# A minibinder along the edge of a thioesterase sheet

The target was a thioesterase superfamily protein from Verrucomicrobiota: MITATTSIRVRFAETDAMGVVYHANYLPWCEVARLELIESIGLNYRNINEQGYHLPVLEEYLHYKFPAKYDDIVEIKATIKERPAVRVKIEYEMRANGRVLVAGYTVHAFVDSRGMPVKPPKEIAKKLLDAYDADAGAEKK

The starting design was a 67-residue minibinder: GPFRIVAEPSPSLEGDGYDAELKIVVEFNPDIPPTAEDLAEMMRQFLEIHNELTREIDERLAELRAQ

The two are predicted to dock like this:
């Protein structure tokens, strides 16, 4: 499997008057963690897009257990457990203050410039699968 | 059309604790291949639904805290 961990500090603009994070803001945090995961294996969205491919989201599931608050340091672990192909499922776990705040997943598909679901091109597929198959492909945090 | 979006409403936040879920799934019609324009519209609708459902969770939490 592939895993990466990153941290964010909750910003004032992400919170309501009581300092509680608006729930719409957790999905952008999934994106931050997903970008770190993708970069940790030698890929990035700019290069994927420049090759004529996109990764739209097809599924979102989020379970909100405890709210994040202004100025919290939130650790986000992103993991690809299932072997990636046309679809890539990324699981997320967001932690702060000694507890899990939010858990869930997103499912993405590779699509070409015409919008057709496709397997990733050979170069991208090789990086993704080499990291998935390697014992030390994903950095632990 | 070539796709539809199915969303499960958040469970009730009533009770003693904070606990909410949402799930949003895009279902494509297998008989109608999507175009790039269809995917752009799908992504717009996906985010619109996400924002609507999360706003409802925000509002319910605010109500519970005002009690």
């Amino acid at each position: 499997m592939i895993t990466a961990t990153t941290s964010i500090r909750v910003r004032f603009a992400e919170t309501d008057a009581m300092g509680v994070v608006y729930h719409a803001n957790y999905l952008p945090w999934c994106e931050v963690a997903r970008l770190e995961l993708i970069e940790s294996i030698g890929l990035n969205y700019r290069n994927i897009n420049e090759q004529g491919y996109h990764l739209p989201v097809l599924e979102e599931y989020l379970h909100y257990k405890f709210p994040a608050k202004y100025d919290d340091i939130v650790e986000i672990k992103a993991t690809i457990k299932e072997r990636p192909a046309v679809r890539v499922k990324i699981e997320y776990e967001m932690r702060a203050n000694g507890r899990v705040l939010v858990a869930g997943y997103t499912v993405h598909a590779f699509v070409d410039s015409r919008g057709m679901p496709v397997k990733p091109p050979k170069e991208i597929a090789k990086k993704l699968l080499d990291a998935y198959d390697a014992d030390a492909g994903a950095e632990k945090k | 059309g070539p796709f539809r979006i199915v969303a499960e409403p958040s469970p009730s936040l009533e009770g003693d604790g904070y606990d909410a879920e949402l799930k949003i799934v895009v279902e494509f019609n297998p008989d109608i291949p999507p175009t790039a324009e269809d995917l752009a519209e799908m992504m717009r609708q996906f985010l619109e639904i996400h924002n609507e459902l999360t706003r409802e969770i925000d509002e319910r939490l605010a109500e519970l805290r005002a009690q």

The site centred on a target strand running from L58 to Y64, flanked by Y22, H23, A24 and L27 and by a loop spanning V111 to M116. The binder's second strand paired with that strand through backbone hydrogen bonds, while its helix lay alongside, reaching from the loop to H23. All structures and effects on binding described here came from computation, and none was measured.

## The paired strand and the head of the helix

Trial 1 made Y18E and D19N, and the result was more likely to bind, by the model. Binder Y18 had rested on target F66 and P67. Glutamate instead hydrogen-bonded to target H23, packed against Y64 and K65, and bonded to K65 backbone to backbone, plausibly extending the strand pairing. Binder N19 kept the hydrogen bond to target H63, and binder D16 gained a salt bridge with target R99. This became the working design.

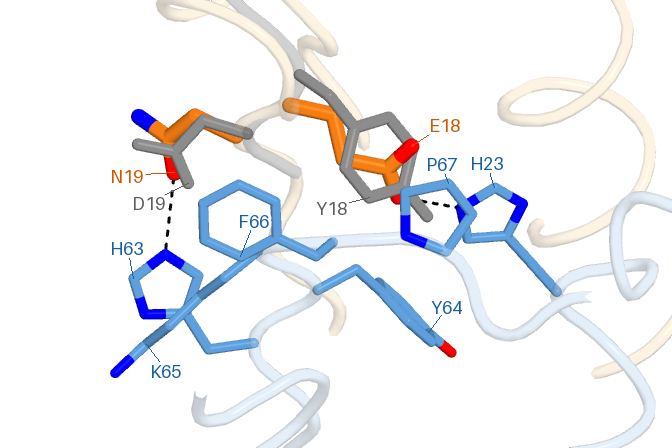
Y18E and D19N near target H23 and H63 to P67, with old side chains gray, new ones orange and target residues blue. Dashes in these pictures mark polar contacts in a single prediction; the description keeps to bonds found in a majority of the models.

Trial 2 combined P11V, N19D and A36P, which were predicted to be advantageous. Binder A36 had only grazed target S113, whereas proline, well suited to the start of a helix, packed on R114. The restored D19 still bonded to target H63, and position 11 had no steady contact. Proline offered the most visible explanation, though it was not isolated. All three edits entered the working design.

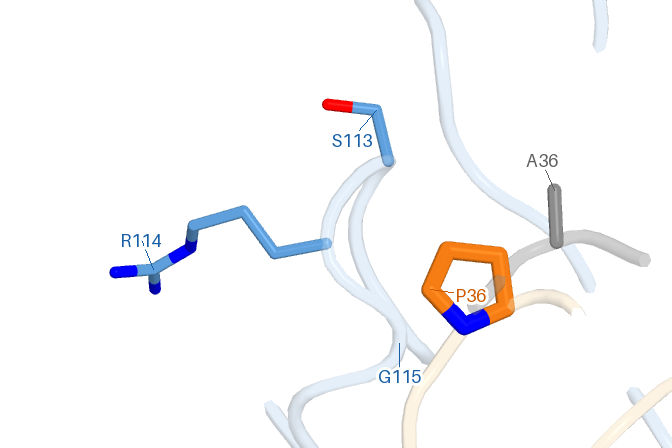
A36P beside target S113, R114 and G115.

In trial 3, E18D, F46L and L61M left the binder less likely to bind, by the model, and were dropped. The shorter aspartate kept the backbone bond to target K65 but no longer reached H23. Leucine retained only target V57, where binder F46 had also covered E59 and E60, and binder H50 lost its hydrogen bonds. Position 61 stayed peripheral.

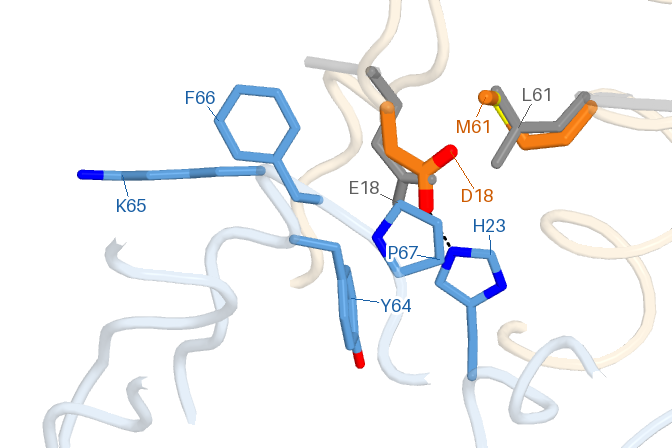
E18D and L61M with target H23 and Y64 to P67.

Trial 4 tried D16N, E18K and E21K, a set predicted to be damaging and not kept. Neutral N16 exchanged the salt bridge with target R99 for packing on F66. Binder K18 merely brushed target K65, and K21 lost contact with target Y61. Losing glutamate's hold at position 18 was a plausible cause.

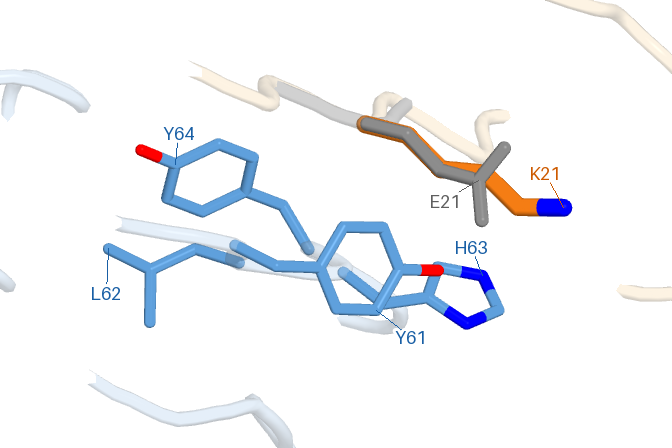
E21K beside target Y61 to Y64.

P36H and T54G, in trial 5, were predicted to be tolerated, with no gain to carry forward. Histidine replaced proline's packing on target R114 with a backbone hydrogen bond. Glycine gave up most of binder T54's contact with target H23 and A24, while binder H50 picked up A24. Neither original side chain looked indispensable.

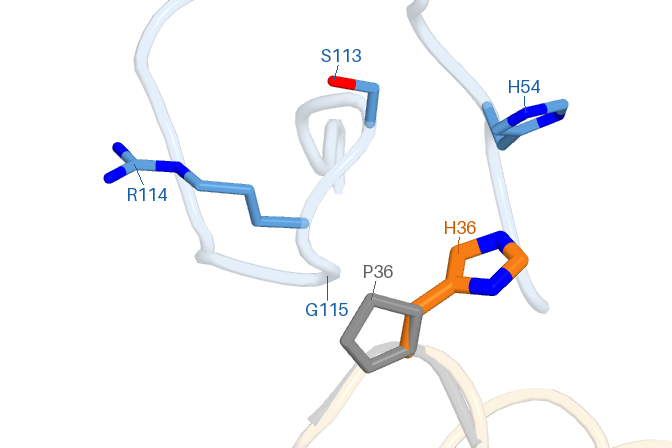
P36H with target H54, S113, R114 and G115.

## The middle of the strand and the helix beside it

Trial 6 introduced E18D, L22E and V26M, which the model judged damaging, so the working design stood. Aspartate again missed target H23. Binder E22 hydrogen-bonded to target Y64 but sat close to E60, where like charges probably repelled, and binder H50 lost its bond to that same glutamate. Binder M26 added packing on target V57.

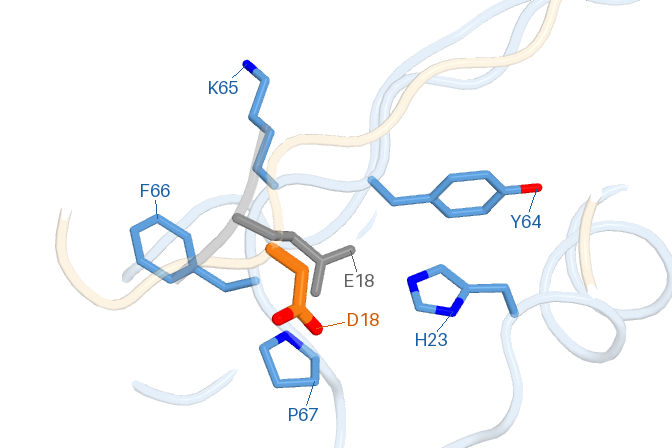
E18D near target H23 and Y64 to P67.

Trial 7 brought D16H, A20V and E21R, left the predicted binding about the same, and was set aside. Binder V20 held target Y64 as alanine had, and R21 reproduced glutamate's contacts with target Y61 and H63 despite the opposite charge. The salt bridge to target R99 disappeared while another formed between binder K23 and target E59, so the R99 bridge seemed dispensable or replaceable.

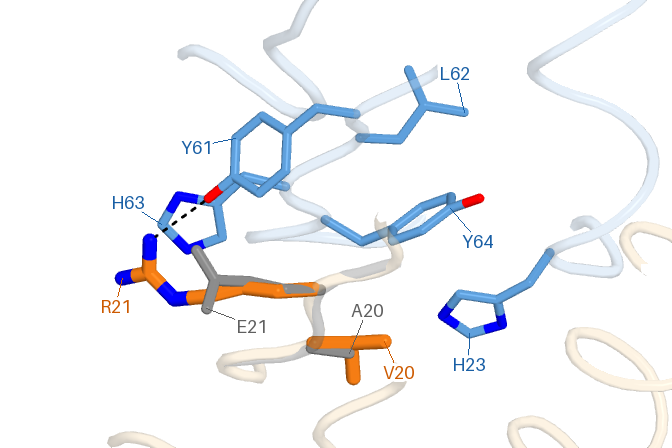
E21R and A20V with target H23 and Y61 to Y64.

With A20M and V25I, trial 8 was far less likely to bind, by the model, and was discarded. Binder I25 lay on target E59 just as valine had. Methionine kept alanine's contacts with target Y64 but also reached H23, and the R99 salt bridge was lost. I suspect the longer side chain crowded the space beside H23, which valine had not reached.

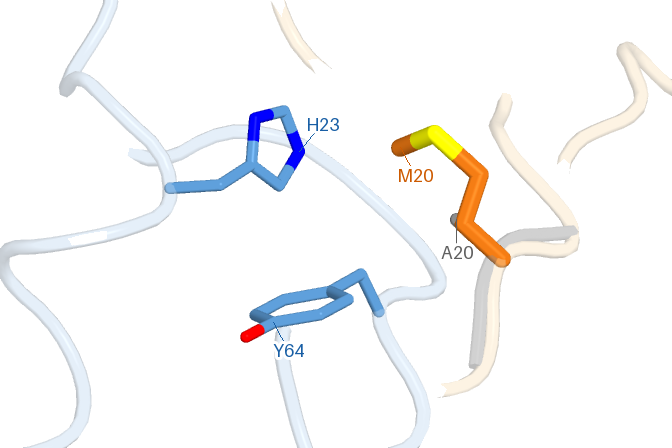
A20M beside target H23 and Y64.

Trial 9 paired E18I with M42L and was predicted to be severely damaging; neither was kept. Isoleucine preserved the backbone bond to target K65 and packing on Y64, but could not hydrogen-bond to H23. Binder L42 lost methionine's faint contact with target P56 to L58, and the R99 bridge went too. The missing polar tip at position 18 seemed the likelier cause.

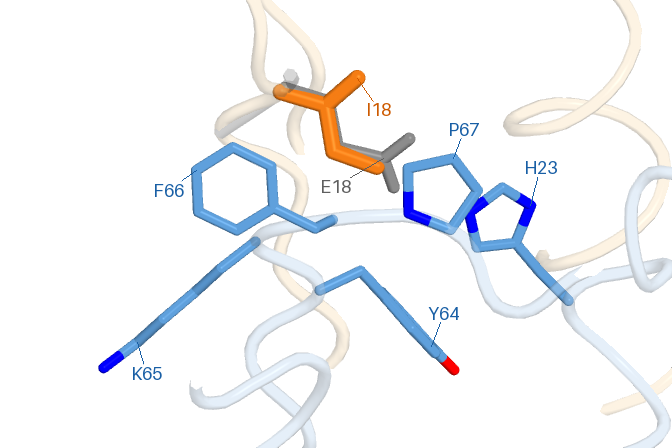
E18I with target H23 and Y64 to P67.

In trial 10, V25F and P34T were tolerated in the model, but were not adopted. Phenylalanine lay on target E59 as valine had, and threonine, like proline, only skimmed target R114 and G115. Binder K23 gained a salt bridge with E59. Position 25 apparently had room for a ring.

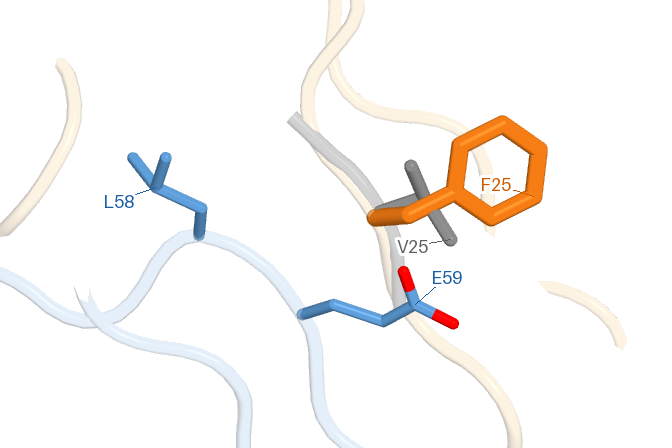
V25F beside target L58 and E59.

Trial 11 made E21W and L22N, with no real change in predicted binding or in the working design. Tryptophan lost the hydrogen bond to target Y61 but still packed on Y61 and H63. Asparagine kept leucine's backbone bond to target L62 and added hydrogen bonds to E60 and Y64. A neutral amide presumably suited this acidic neighbourhood better than glutamate had.

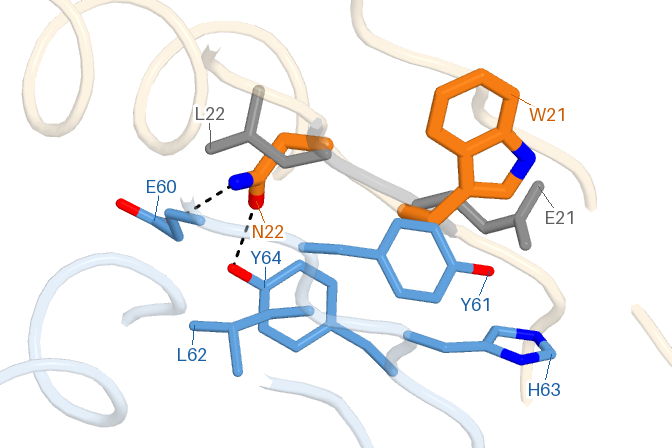
E21W and L22N along target E60 to Y64.

E18F, A20L and N51E made the binder of trial 12 much less likely to bind, by the model, and were dropped. Binder F18 packed on target Y64 and P67 without bonding to H23, while L20 reached H23 as methionine had. Binder E51 lost asparagine's slight contact with target A24, and binder H50 and T54 also let go of A24. Bulk near H23 may have displaced the helix.

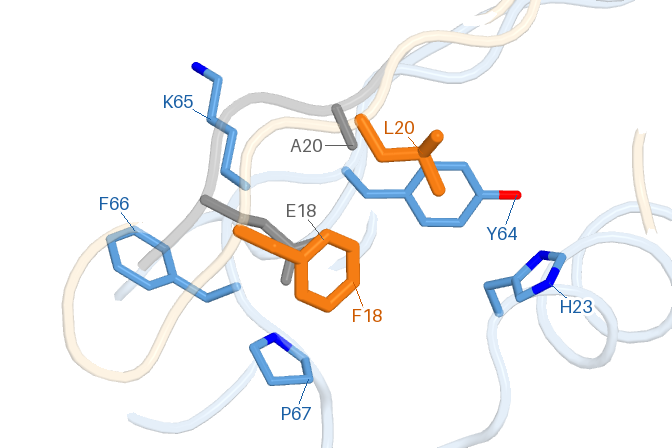
E18F and A20L with target H23 and Y64 to P67.

## Along the helix and the facing strand

Trial 13 combined S10G, L22N and L39A, which were predicted to be highly damaging and went no further. Binder N22 repeated its contacts from trial 11, and position 10 had no steady contact. Alanine, however, lost all of binder L39's packing on target V111 and G115. That pointed to a hydrophobic anchor, although glycine might also have loosened the binder's first strand.

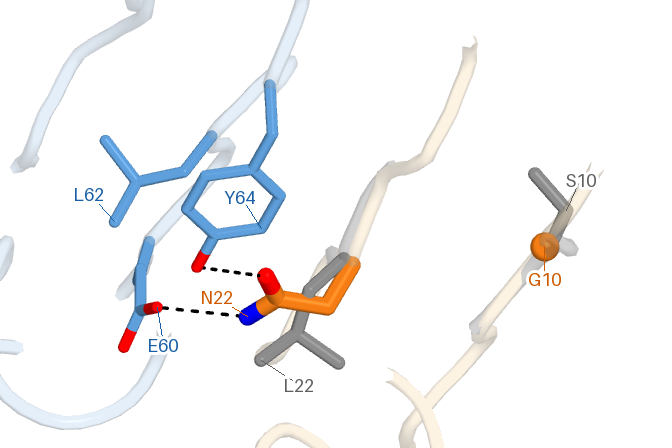
L22N and S10G, with target E60, L62 and Y64.

Trial 14 tried D16E, V26Y and I57V; the design was far less likely to bind, by the model, and was abandoned. Previously, binder D16 had paired with target R99, V26 with target L58, and I57 had packed on target H23. The variant could not be placed reliably, so contacts could not explain the result. Tyrosine crowding the strand pairing was only a guess.

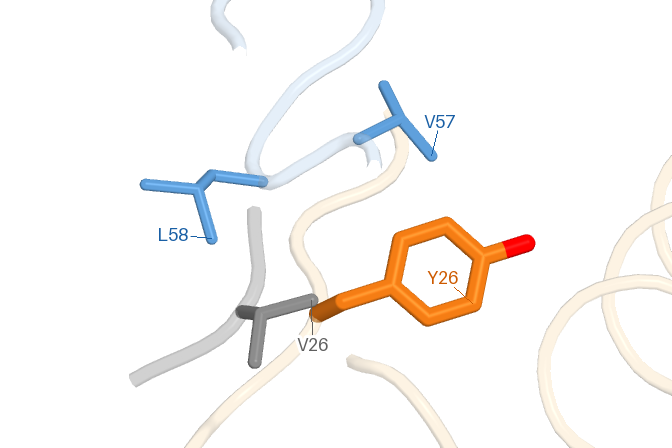
V26Y near target V57 and L58.

For trial 15, A20M, E21W and H50I were predicted to do heavy damage and were not retained. Methionine again reached target H23, and binder E18 lost packing on target Y64 and K65. Binder W21 behaved as in trial 11. Isoleucine still packed on target L27 and E60 but could not replace binder H50's hydrogen bonds to E60 and the A24 backbone. Crowding and lost polar bonds could both have contributed.

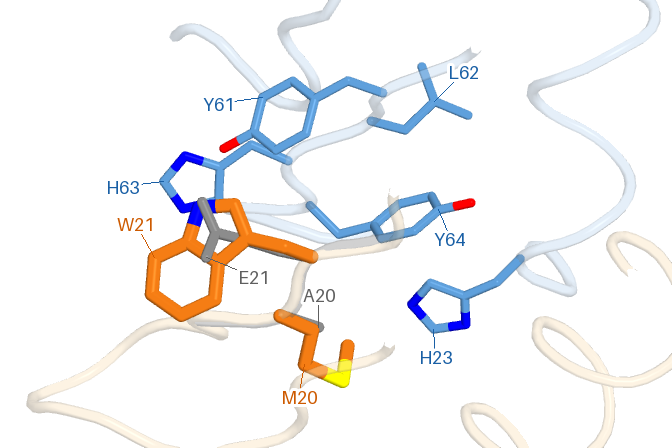
E21W and A20M with target H23 and Y61 to Y64.

Trial 16, with I24F and P34E, was also much less likely to bind, by the model, and was dropped. Phenylalanine kept the backbone bond to target E60 but lost isoleucine's packing there, and binder F46 came off target E59. Position 34 remained marginal, brushing target G115. The ring may have fitted poorly between strand and helix, though these modest changes hardly explained so large a loss.

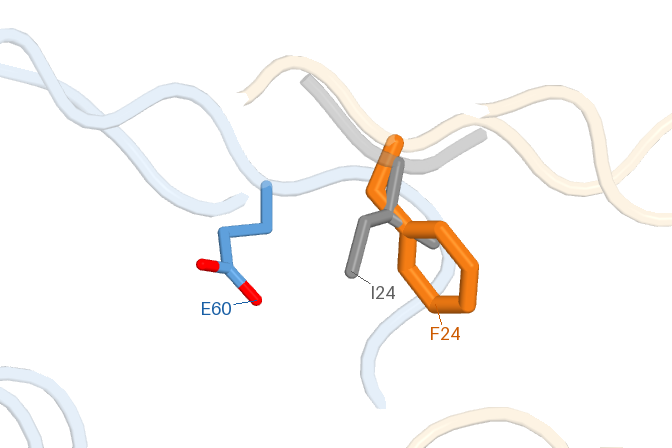
I24F beside target E60.

The model found E21S and I57Q tolerated in trial 17, and the working design stayed as it was. Serine kept only packing on target Y61. Glutamine packed on target H23 like isoleucine and added a hydrogen bond, while binder D58 lost its bond to that side chain, perhaps an even exchange.

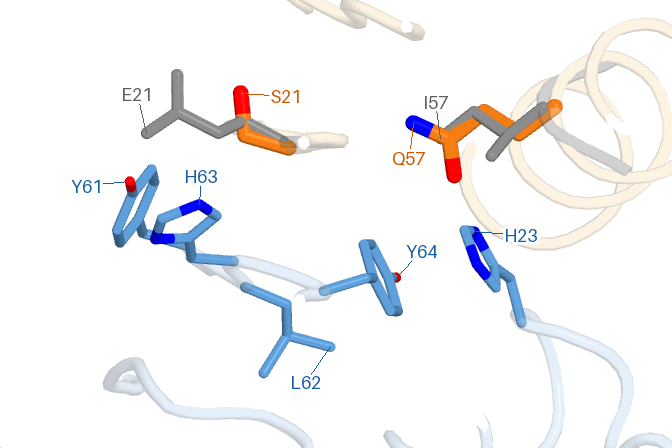
E21S and I57Q with target H23 and Y61 to Y64.

Trial 18 made T54E and L61I, which were predicted to be strongly damaging and were not kept. Glutamate retained threonine's packing on target H23 and A24 and bonded to Y64 and the A24 backbone, but brought its charge close to target E60. Binder H50 lost its own bond to A24, and position 61 still only grazed H23. Repulsion probably outweighed the new bonds.

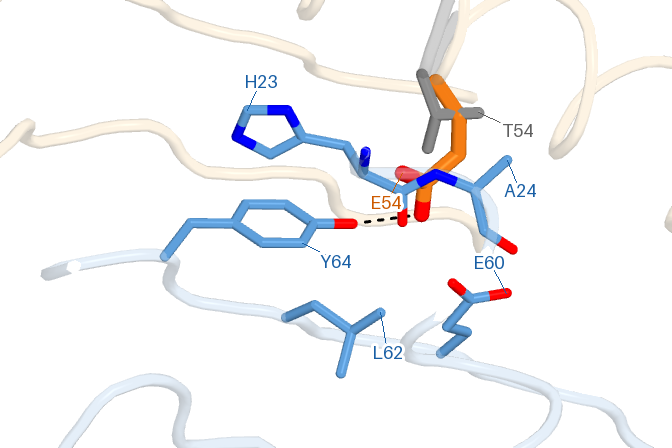
T54E among target H23, A24, E60, L62 and Y64.

## What the target asks of a binder

The best design was that of trial 2, carrying P11V, Y18E and A36P. It had a confidently modelled interface and was far more likely to bind than the start, by the model: GPFRIVAEPSVSLEGDGEDAELKIVVEFNPDIPPTPEDLAEMMRQFLEIHNELTREIDERLAELRAQ

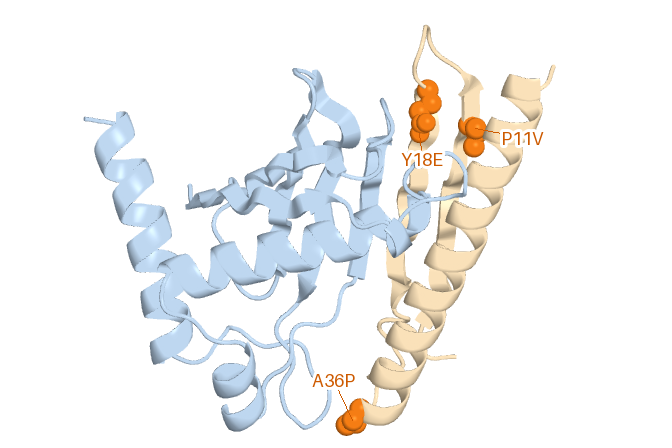
The final complex, target pale blue and binder pale orange, with side chains that differ from the start as orange spheres.

The predictions favored a binder strand paired with target L58 to K65 through positions 18, 20, 22, 24 and 26. They preferred glutamate at 18, long and polar enough to bond to target H23, and a small side chain, alanine or valine, at 20. Keeping I24 and V26 looked safest. On the helix, they favored leucine at 39 against target V111 and G115, phenylalanine at 46 across V57, E59 and E60, and histidine at 50 bonding to E60 and A24. Binder positions 21, 25, 36 and 57 looked more permissive.

Because edits always came in groups, these assignments remain inferences. The predictions argued against long side chains at binder position 20, aromatic rings at 24 and 26, trimming L39, and acids at 22 or 54, close to target E60.